# Editing an antibody Fv against a minor capsid protein

The target is a minor capsid protein from Lactobacillales.

Target sequence: MVYYHLPPIRVFPHSIIYRQKTGEEDYQKPEYKDTPISNVCFNLSSTFSRGGNNSSDKAPNASITMFYRYCGELSKFETDNLVVFQGKEYNIVLAKELVLNGESIGWRLEVV

Starting Fv: VH: QVQLQQSGPRLVRPSQTLSLTCAISGDTSNIDFYGWSWIRQSPSRGLEWLGRTYLITSEGNDYAVSVKSRITVNPDTSRNQFTLQLNSVTPEDTALYYCARGLPPSGDGAFDYWGQGTLVTVSS VL: QSALTQPASVSGSPGQSITISCTGTSSDIGDGDSVSWYQQHPDKAPKVLLYDVSERPSGVSSRFSGSKSGNTASLTISGLQAEDQADYHCSSLADNARLVFGGGTKLTVL

The two are predicted to dock like this:
Amino acid sequence: MVYYHLPPIRVFPHSIIYRQKTGEEDYQKPEYKDTPISNVCFNLSSTFSRGGNNSSDKAPNASITMFYRYCGELSKFETDNLVVFQGKEYNIVLAKELVLNGESIGWRLEVV
Amino acid sequence: QVQLQQSGPRLVRPSQTLSLTCAISGDTSNIDFYGWSWIRQSPSRGLEWLGRTYLITSEGNDYAVSVKSRITVNPDTSRNQFTLQLNSVTPEDTALYYCARGLPPSGDGAFDYWGQGTLVTVSS
Amino acid sequence: QSALTQPASVSGSPGQSITISCTGTSSDIGDGDSVSWYQQHPDKAPKVLLYDVSERPSGVSSRFSGSKSGNTASLTISGLQAEDQADYHCSSLADNARLVFGGGTKLTVL
């Protein structure tokens, strides 16, 4: 077993809800499955948002970094699903699996 | 395989701010989990670790006690870069400055990739 | 003013073994296992030889080995070669996740 270190837990103080569309029982009433995820890094800054004006787009650009060791095993993330953070919904526009030595260790999402 | 390329001015006057940039290239697919440090070397003090960032956020940066009041390390994930700012420099800050990547199995205890080094002279 | 103490110089002949010591406090070395060693040739950046006292990264010769006893870590170079002539630095990850370095050791191969 190859041991590896992650950034310290204090870098991952946030919680999100991953909202997945699960069906269309009624054409106008989509159904969702909500999965709370703790110990993530949600970042709106401009390493992740500094140079941008918050009014240049409809929603701020943000990234979410998650490691299984801190937030548990995660299902696959998909770009047509949502993230809820502090009561606001964000659209997932990129979902990238983080891989070390051939092993999946987490996910990075980019949201708007 | 990553490469660390440093840039910034080599002459700084006393009381000014020393600013250096470290750009990361090559295999950047997994940079989210590494620690990234600034380290300097002088004949009188040898190697000195200055500070570390985790690139994905500036929250949780660690700084050496000797410079903590004067140092800022700023990550810039959009450019795969991080910067050193050291305020209020004196001639004692004259050194060869390196950026370096933390070696993952060591948990920030060792560094496997280093920049080319930048000799910064603080002089009036 | 280095936190860790190394001898200023050591020397050896080709084929011999030499040992470089690195001594600190219990909080710097004795209590933990986060000692690392670097080789530095003139005008080059340091190159990691060992981490966690005795672990070798991929690509580092097995001629380099490490140990720790009490507050002293040791780097041993066996089968000394001319290209081993360099400066050697130790470091330790001290309390609060901060690094400290030794003053360095110049190795001369005669």

All structures and binding effects described here are computed predictions, not experimental measurements.

## Heavy Y54->L/P104->T

Heavy Y54->L/P104->T (numbered sequentially along each chain) ranks far lower than the starting Fv, which remains the working design. Heavy Y54 normally rests against target P7 and P8, while heavy P104 hydrogen-bonds to target H5, backbone to backbone. The mutant cannot be placed reliably. Aromatic rings stack well on prolines, so lost stacking is a plausible cause, though replacing heavy P104 may also loosen CDR-H3.

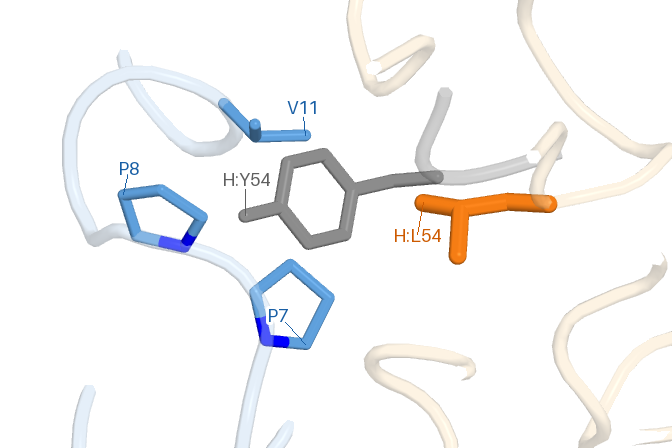
Heavy Y54->L beside target P7, P8 and V11, with the old side chain gray, the new one orange and target residues blue. Dashes in these pictures mark polar contacts in a single prediction; the text counts only contacts that most of the models share.

## Heavy I56->N/P105->H

The calculation strongly disfavors heavy I56->N/P105->H. Heavy I56 nestles among target V11, F12, C41 and T65, and the backbone of heavy P105 hydrogen-bonds to target H5. No dependable complex emerges for the mutant. A polar amide probably suits that largely nonpolar patch badly, although the lost proline may matter too.

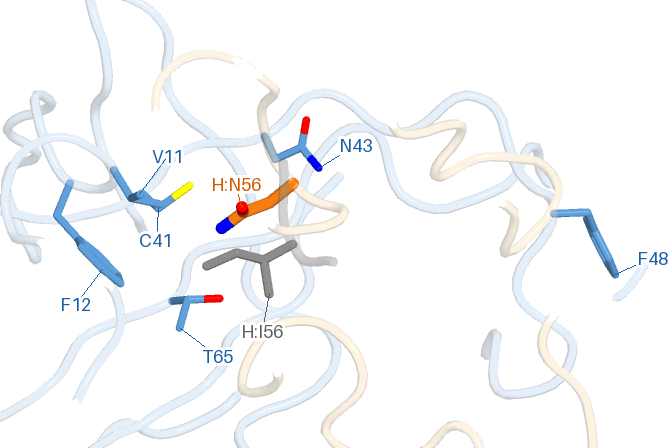
Heavy I56->N among target V11, F12, C41, N43 and T65.

## Heavy D32->Y/G107->Y

Heavy D32->Y/G107->Y is a poorer predicted binder. In CDR-H1, heavy D32 forms a salt bridge with target R108, which tyrosine replaces with a hydrogen bond. Heavy Y107 lies more fully against target H5 than glycine does, and heavy F33 reaches target L98. The added packing may not repay the lost charge pairing.

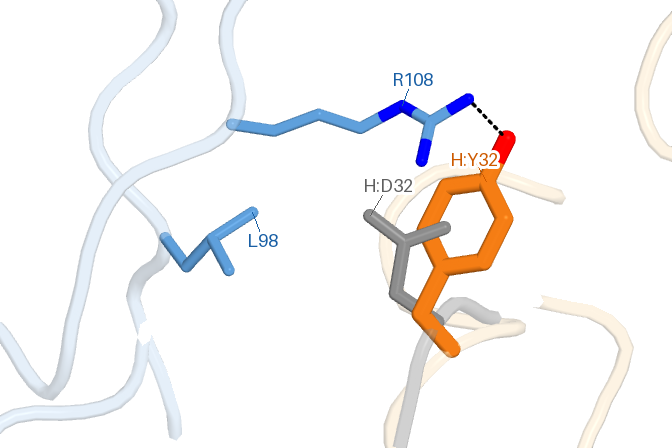
Heavy D32->Y beside target L98 and R108.

## Heavy L55->W/S106->Q

With heavy L55->W/S106->Q, the design ranks lower. Neither leucine nor tryptophan at heavy 55 makes lasting contact with the target, and heavy 106 only grazes target H5 before and after. The contacts do not explain this result.

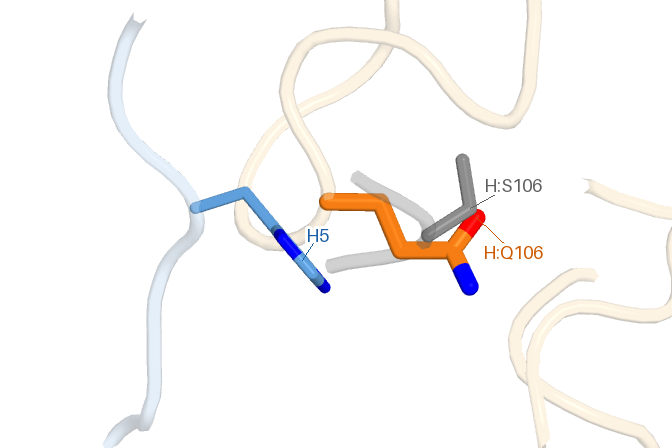
Heavy S106->Q near target H5.

## Heavy Y54->V/S106->Q

Heavy Y54->V/S106->Q is a much poorer predicted binder, and its position on the target is uncertain. Valine is probably too short to cover target P7 and P8 as tyrosine does. The previous mutant carries heavy S106->Q with a milder penalty, which casts suspicion on the missing ring without isolating it.

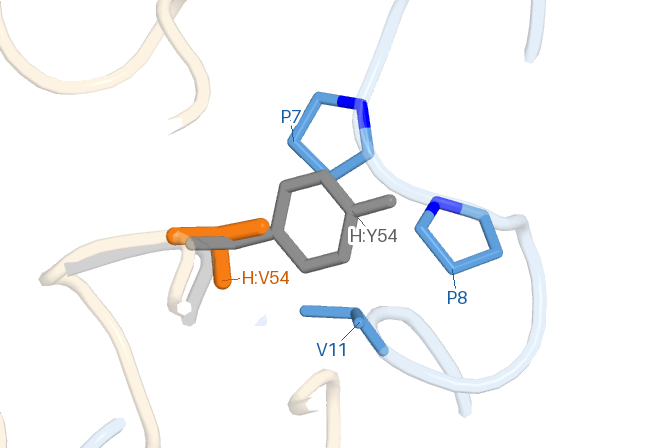
Heavy Y54->V beside target P7, P8 and V11.

## Heavy N30->F/light G32->Y

The pairing heavy N30->F/light G32->Y is disfavored by the calculation. Heavy N30 hydrogen-bonds to the backbone of target V99, whereas phenylalanine has no polar group to offer and merely brushes that residue. Light 32 has no consistent target contact in either form, so the mutant appears to give up a bond for little return.

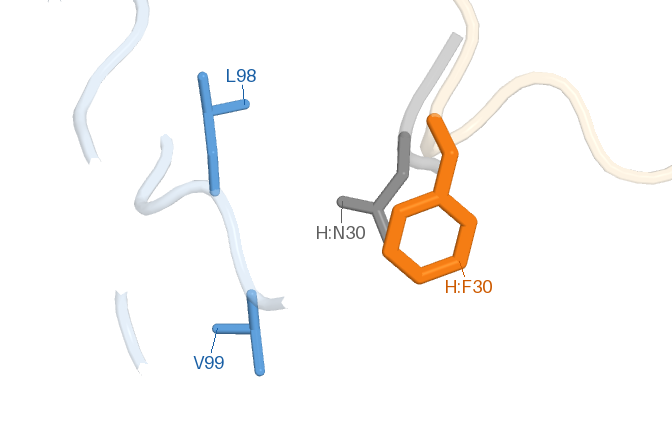
Heavy N30->F beside target L98 and V99.

## Heavy D32->W/T57->Q

Heavy D32->W/T57->Q ranks lower. Tryptophan still leans on target R108 but cannot form the salt bridge. Heavy Q57 keeps threonine's contact with target C41 and also meets target V11, hydrogen-bonding to its backbone. Elsewhere, heavy N30 loses its bond to target V99, heavy I56 leaves target T65, and heavy R52 nears the similarly charged target R10. These costs seem to outweigh glutamine's new contacts.

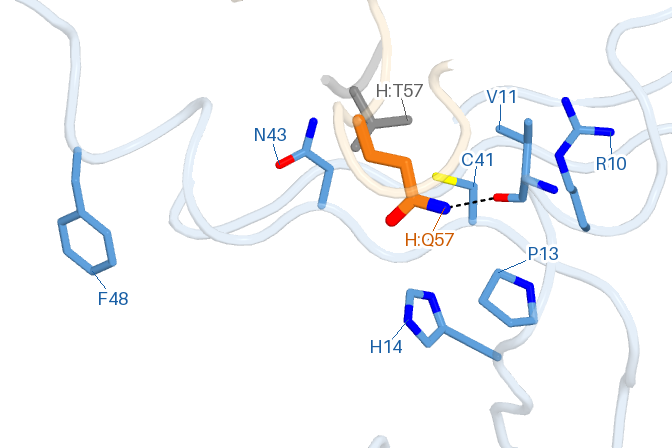
Heavy T57->Q near target R10, V11 and C41.

## Heavy D32->E/G60->S

Heavy D32->E/G60->S ranks higher and becomes the working design. Glutamate, one carbon longer than aspartate, preserves the salt bridge to target R108 and rests against target T65. Heavy S60 keeps the backbone hydrogen bond to target R10, adds a side-chain bond to that residue's backbone, and contacts target V11. Either edit could account for the gain, which comes even though heavy N30 loses its bond to target V99 and heavy R52 approaches target R10.

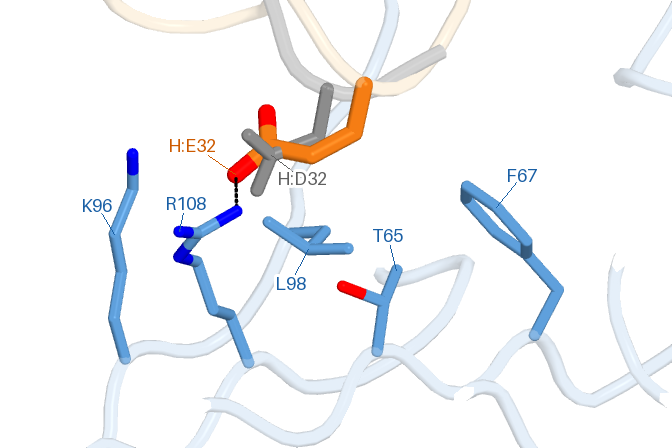
Heavy D32->E among target T65, K96, L98 and R108.

## Heavy F33->Y/E59->S

Compared with the new working design, heavy F33->Y/E59->S is a poorer predicted binder. Heavy F33 sits in a hydrophobic cluster of target F67, L98, L100 and I105. Tyrosine keeps only F67 of these, instead meeting target P7 and making a backbone hydrogen bond to target H5, while heavy P105 loses its bond to that histidine. The hydroxyl may fit the cluster poorly, though heavy S59 also gives up a faint contact with target H14.

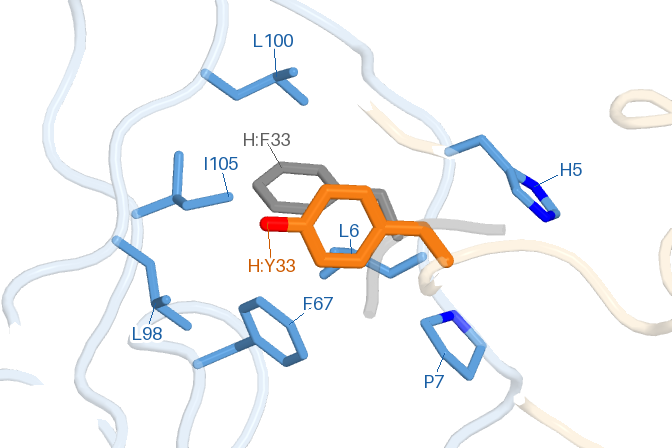
Heavy F33->Y near target H5, P7, F67, L98, L100 and I105.

## Heavy F33->W/Y54->W

The calculation disfavors heavy F33->W/Y54->W. Both tryptophans keep the old partners: the hydrophobic cluster for heavy 33, and target P7, P8 and V11 for heavy 54. Heavy P104 gains packing against target H5, but the backbones of heavy S29, S60 and P105 lose hydrogen bonds to target K96, R10 and H5, respectively. The larger rings may nudge the loops out of position.

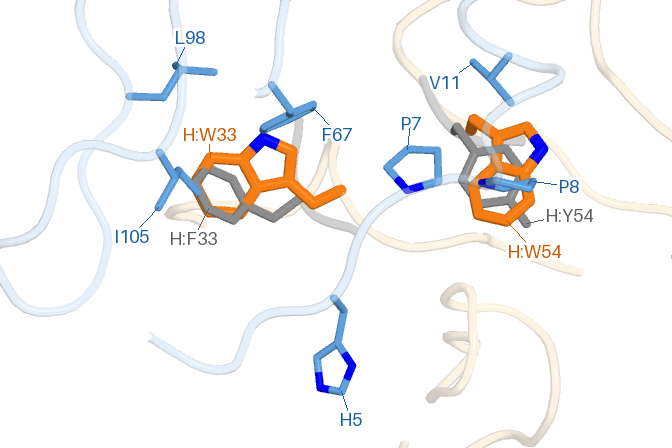
Heavy F33->W/Y54->W with target P7, P8, V11, F67, L98 and I105.

## Heavy I56->T/P105->N

Heavy I56->T/P105->N ranks far lower and yields no trustworthy arrangement on the target. Threonine is branched like isoleucine, but smaller and more polar, so it probably fills the patch around target V11 and F12 less well. Replacing heavy P105 may also unsettle the backbone that bonds to target H5.

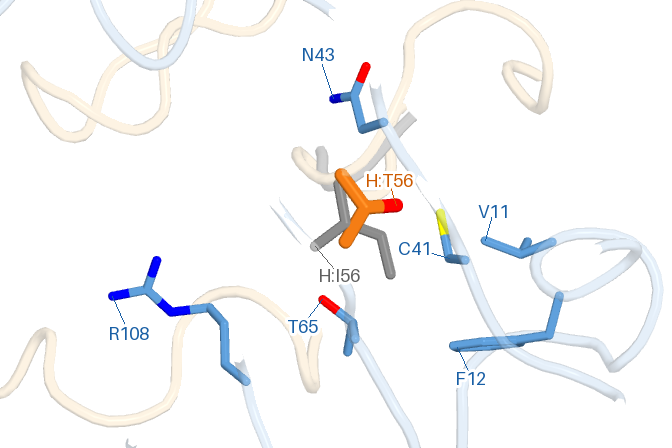
Heavy I56->T among target V11, F12, C41, N43 and T65.

## Heavy Y54->R/I56->N

Combining heavy Y54->R/I56->N gives a much poorer predicted binder. The original CDR-H2 side chains together cover target P7, P8, V11, F12, C41 and T65. The mutant's placement is too uncertain to read contacts from, but a charge and an amide are likely poor partners for this mostly nonpolar surface.

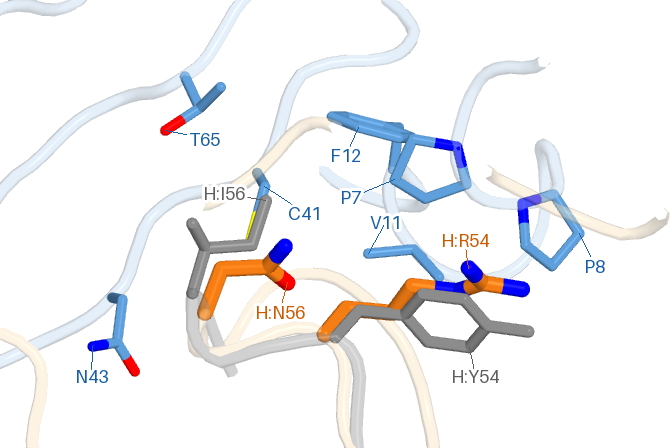
Heavy Y54->R/I56->N laid onto the earlier design's pose, near target P7, P8, V11, F12 and C41.

## Heavy F33->K/S106->Q

Heavy F33->K/S106->Q is strongly disfavored by the calculation, which finds no convincing way to seat it. In phenylalanine's place, lysine would bring a charge among target F67, L98, L100 and I105, where shedding its water should be costly. Heavy S106->Q, at the fringe near target H5, may contribute as well.

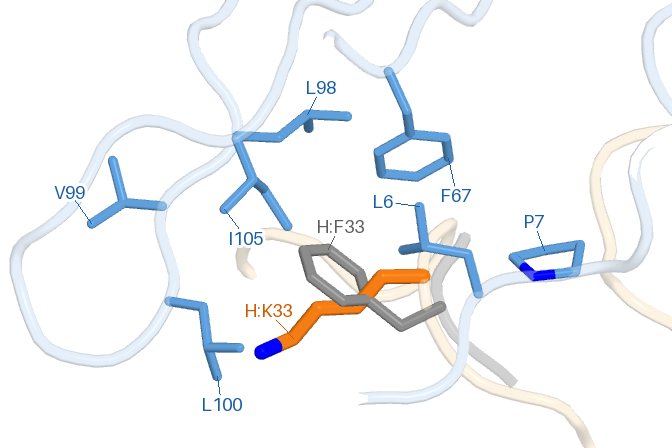
Heavy F33->K among target F67, L98, L100 and I105.

## Heavy I56->D/G107->L

With heavy I56->D/G107->L, the Fv ranks far lower and sits differently on the target. Heavy D56 abandons isoleucine's nonpolar patch and its backbone bond to target N43 for a salt bridge with target R10. Heavy 107, formerly skimming target H5, now meets target L6 and F67. These new contacts apparently cannot make up for the original fit.

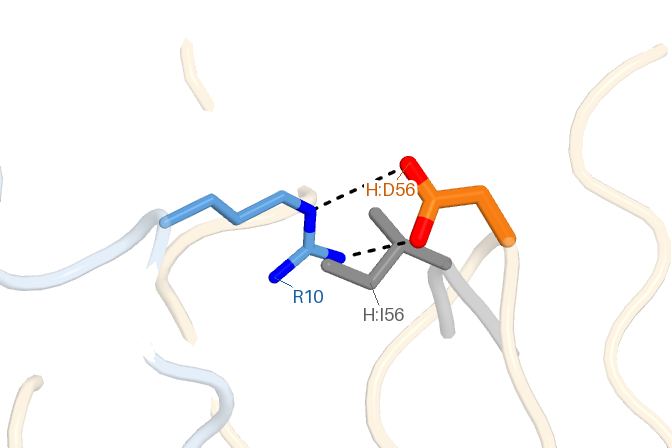
Heavy I56->D beside target R10, with the old binder laid onto the new pose.

## Heavy F33->A/S60->K

Heavy F33->A/S60->K is a better predicted binder and becomes the working design. Alanine retains only target F67 from the hydrophobic cluster. Heavy K60 loses serine's side-chain bond but keeps the backbone bond to target R10 and the contact with target V11.

The neighbors adjust: heavy T28 takes over from heavy S29 in bonding to target K96, heavy N30 regains target V99, and heavy E32 meets target L98. Heavy R52 no longer crowds target R10, although heavy I56 loses its bond to target N43. A small residue may let CDR-H1 settle better against the target strand, but neither edit is tested alone.

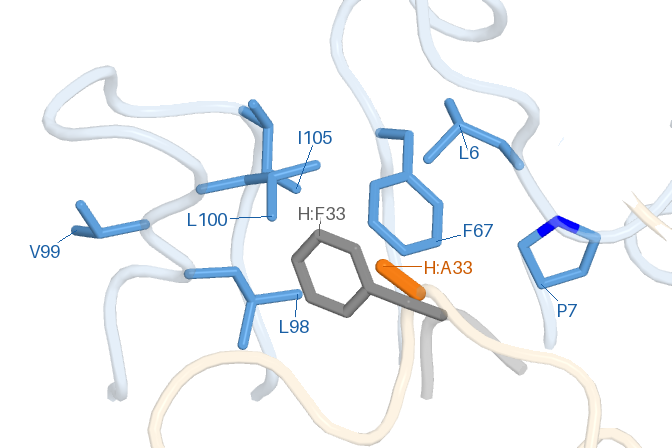
Heavy F33->A near target F67, L98, L100 and I105.

## The final design

The best design carries heavy D32->E/F33->A/G60->K. It ranks far higher than the starting Fv, and its interface is predicted with moderate confidence.

Final Fv: VH: QVQLQQSGPRLVRPSQTLSLTCAISGDTSNIEAYGWSWIRQSPSRGLEWLGRTYLITSEKNDYAVSVKSRITVNPDTSRNQFTLQLNSVTPEDTALYYCARGLPPSGDGAFDYWGQGTLVTVSS VL: QSALTQPASVSGSPGQSITISCTGTSSDIGDGDSVSWYQQHPDKAPKVLLYDVSERPSGVSSRFSGSKSGNTASLTISGLQAEDQADYHCSSLADNARLVFGGGTKLTVL

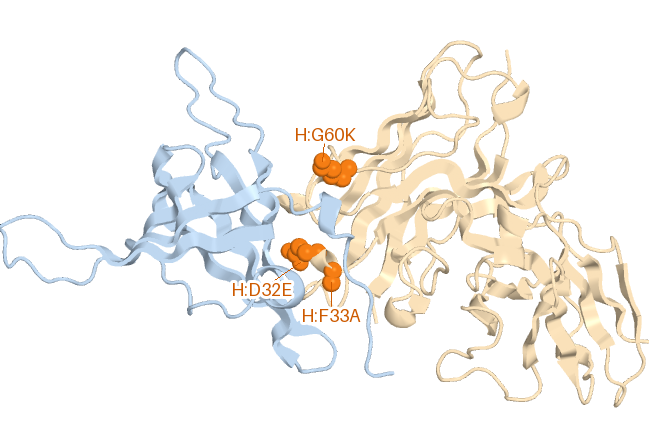
The final complex, with the target pale blue, the binder pale orange and the side chains of heavy D32->E/F33->A/G60->K as orange spheres.

## What this target wants from a binder

The heavy chain carries the modelled interface, and because edits come in pairs, preferences at single positions are inferences. The predictions favor tyrosine at heavy 54 against target P7 and P8, nonpolar isoleucine at heavy 56 against target V11, F12, C41 and T65, and an acid at heavy 32, where the final glutamate bridges to both target K96 and R108. Alanine at heavy 33 is favored together with lysine at heavy 60.

Around this core, the favored design keeps heavy N30 bonded to target V99, heavy D62 paired with target R10, and heavy P104 and P105 presenting their backbone to target H5.

The predictions argue against polar or charged residues at heavy 56, aliphatic or charged residues at heavy 54, aromatics at heavy 32, and lysine or tyrosine at heavy 33. Tryptophans at heavy 33 and 54 together are also disfavored, suggesting that fit across the loops matters more than added bulk.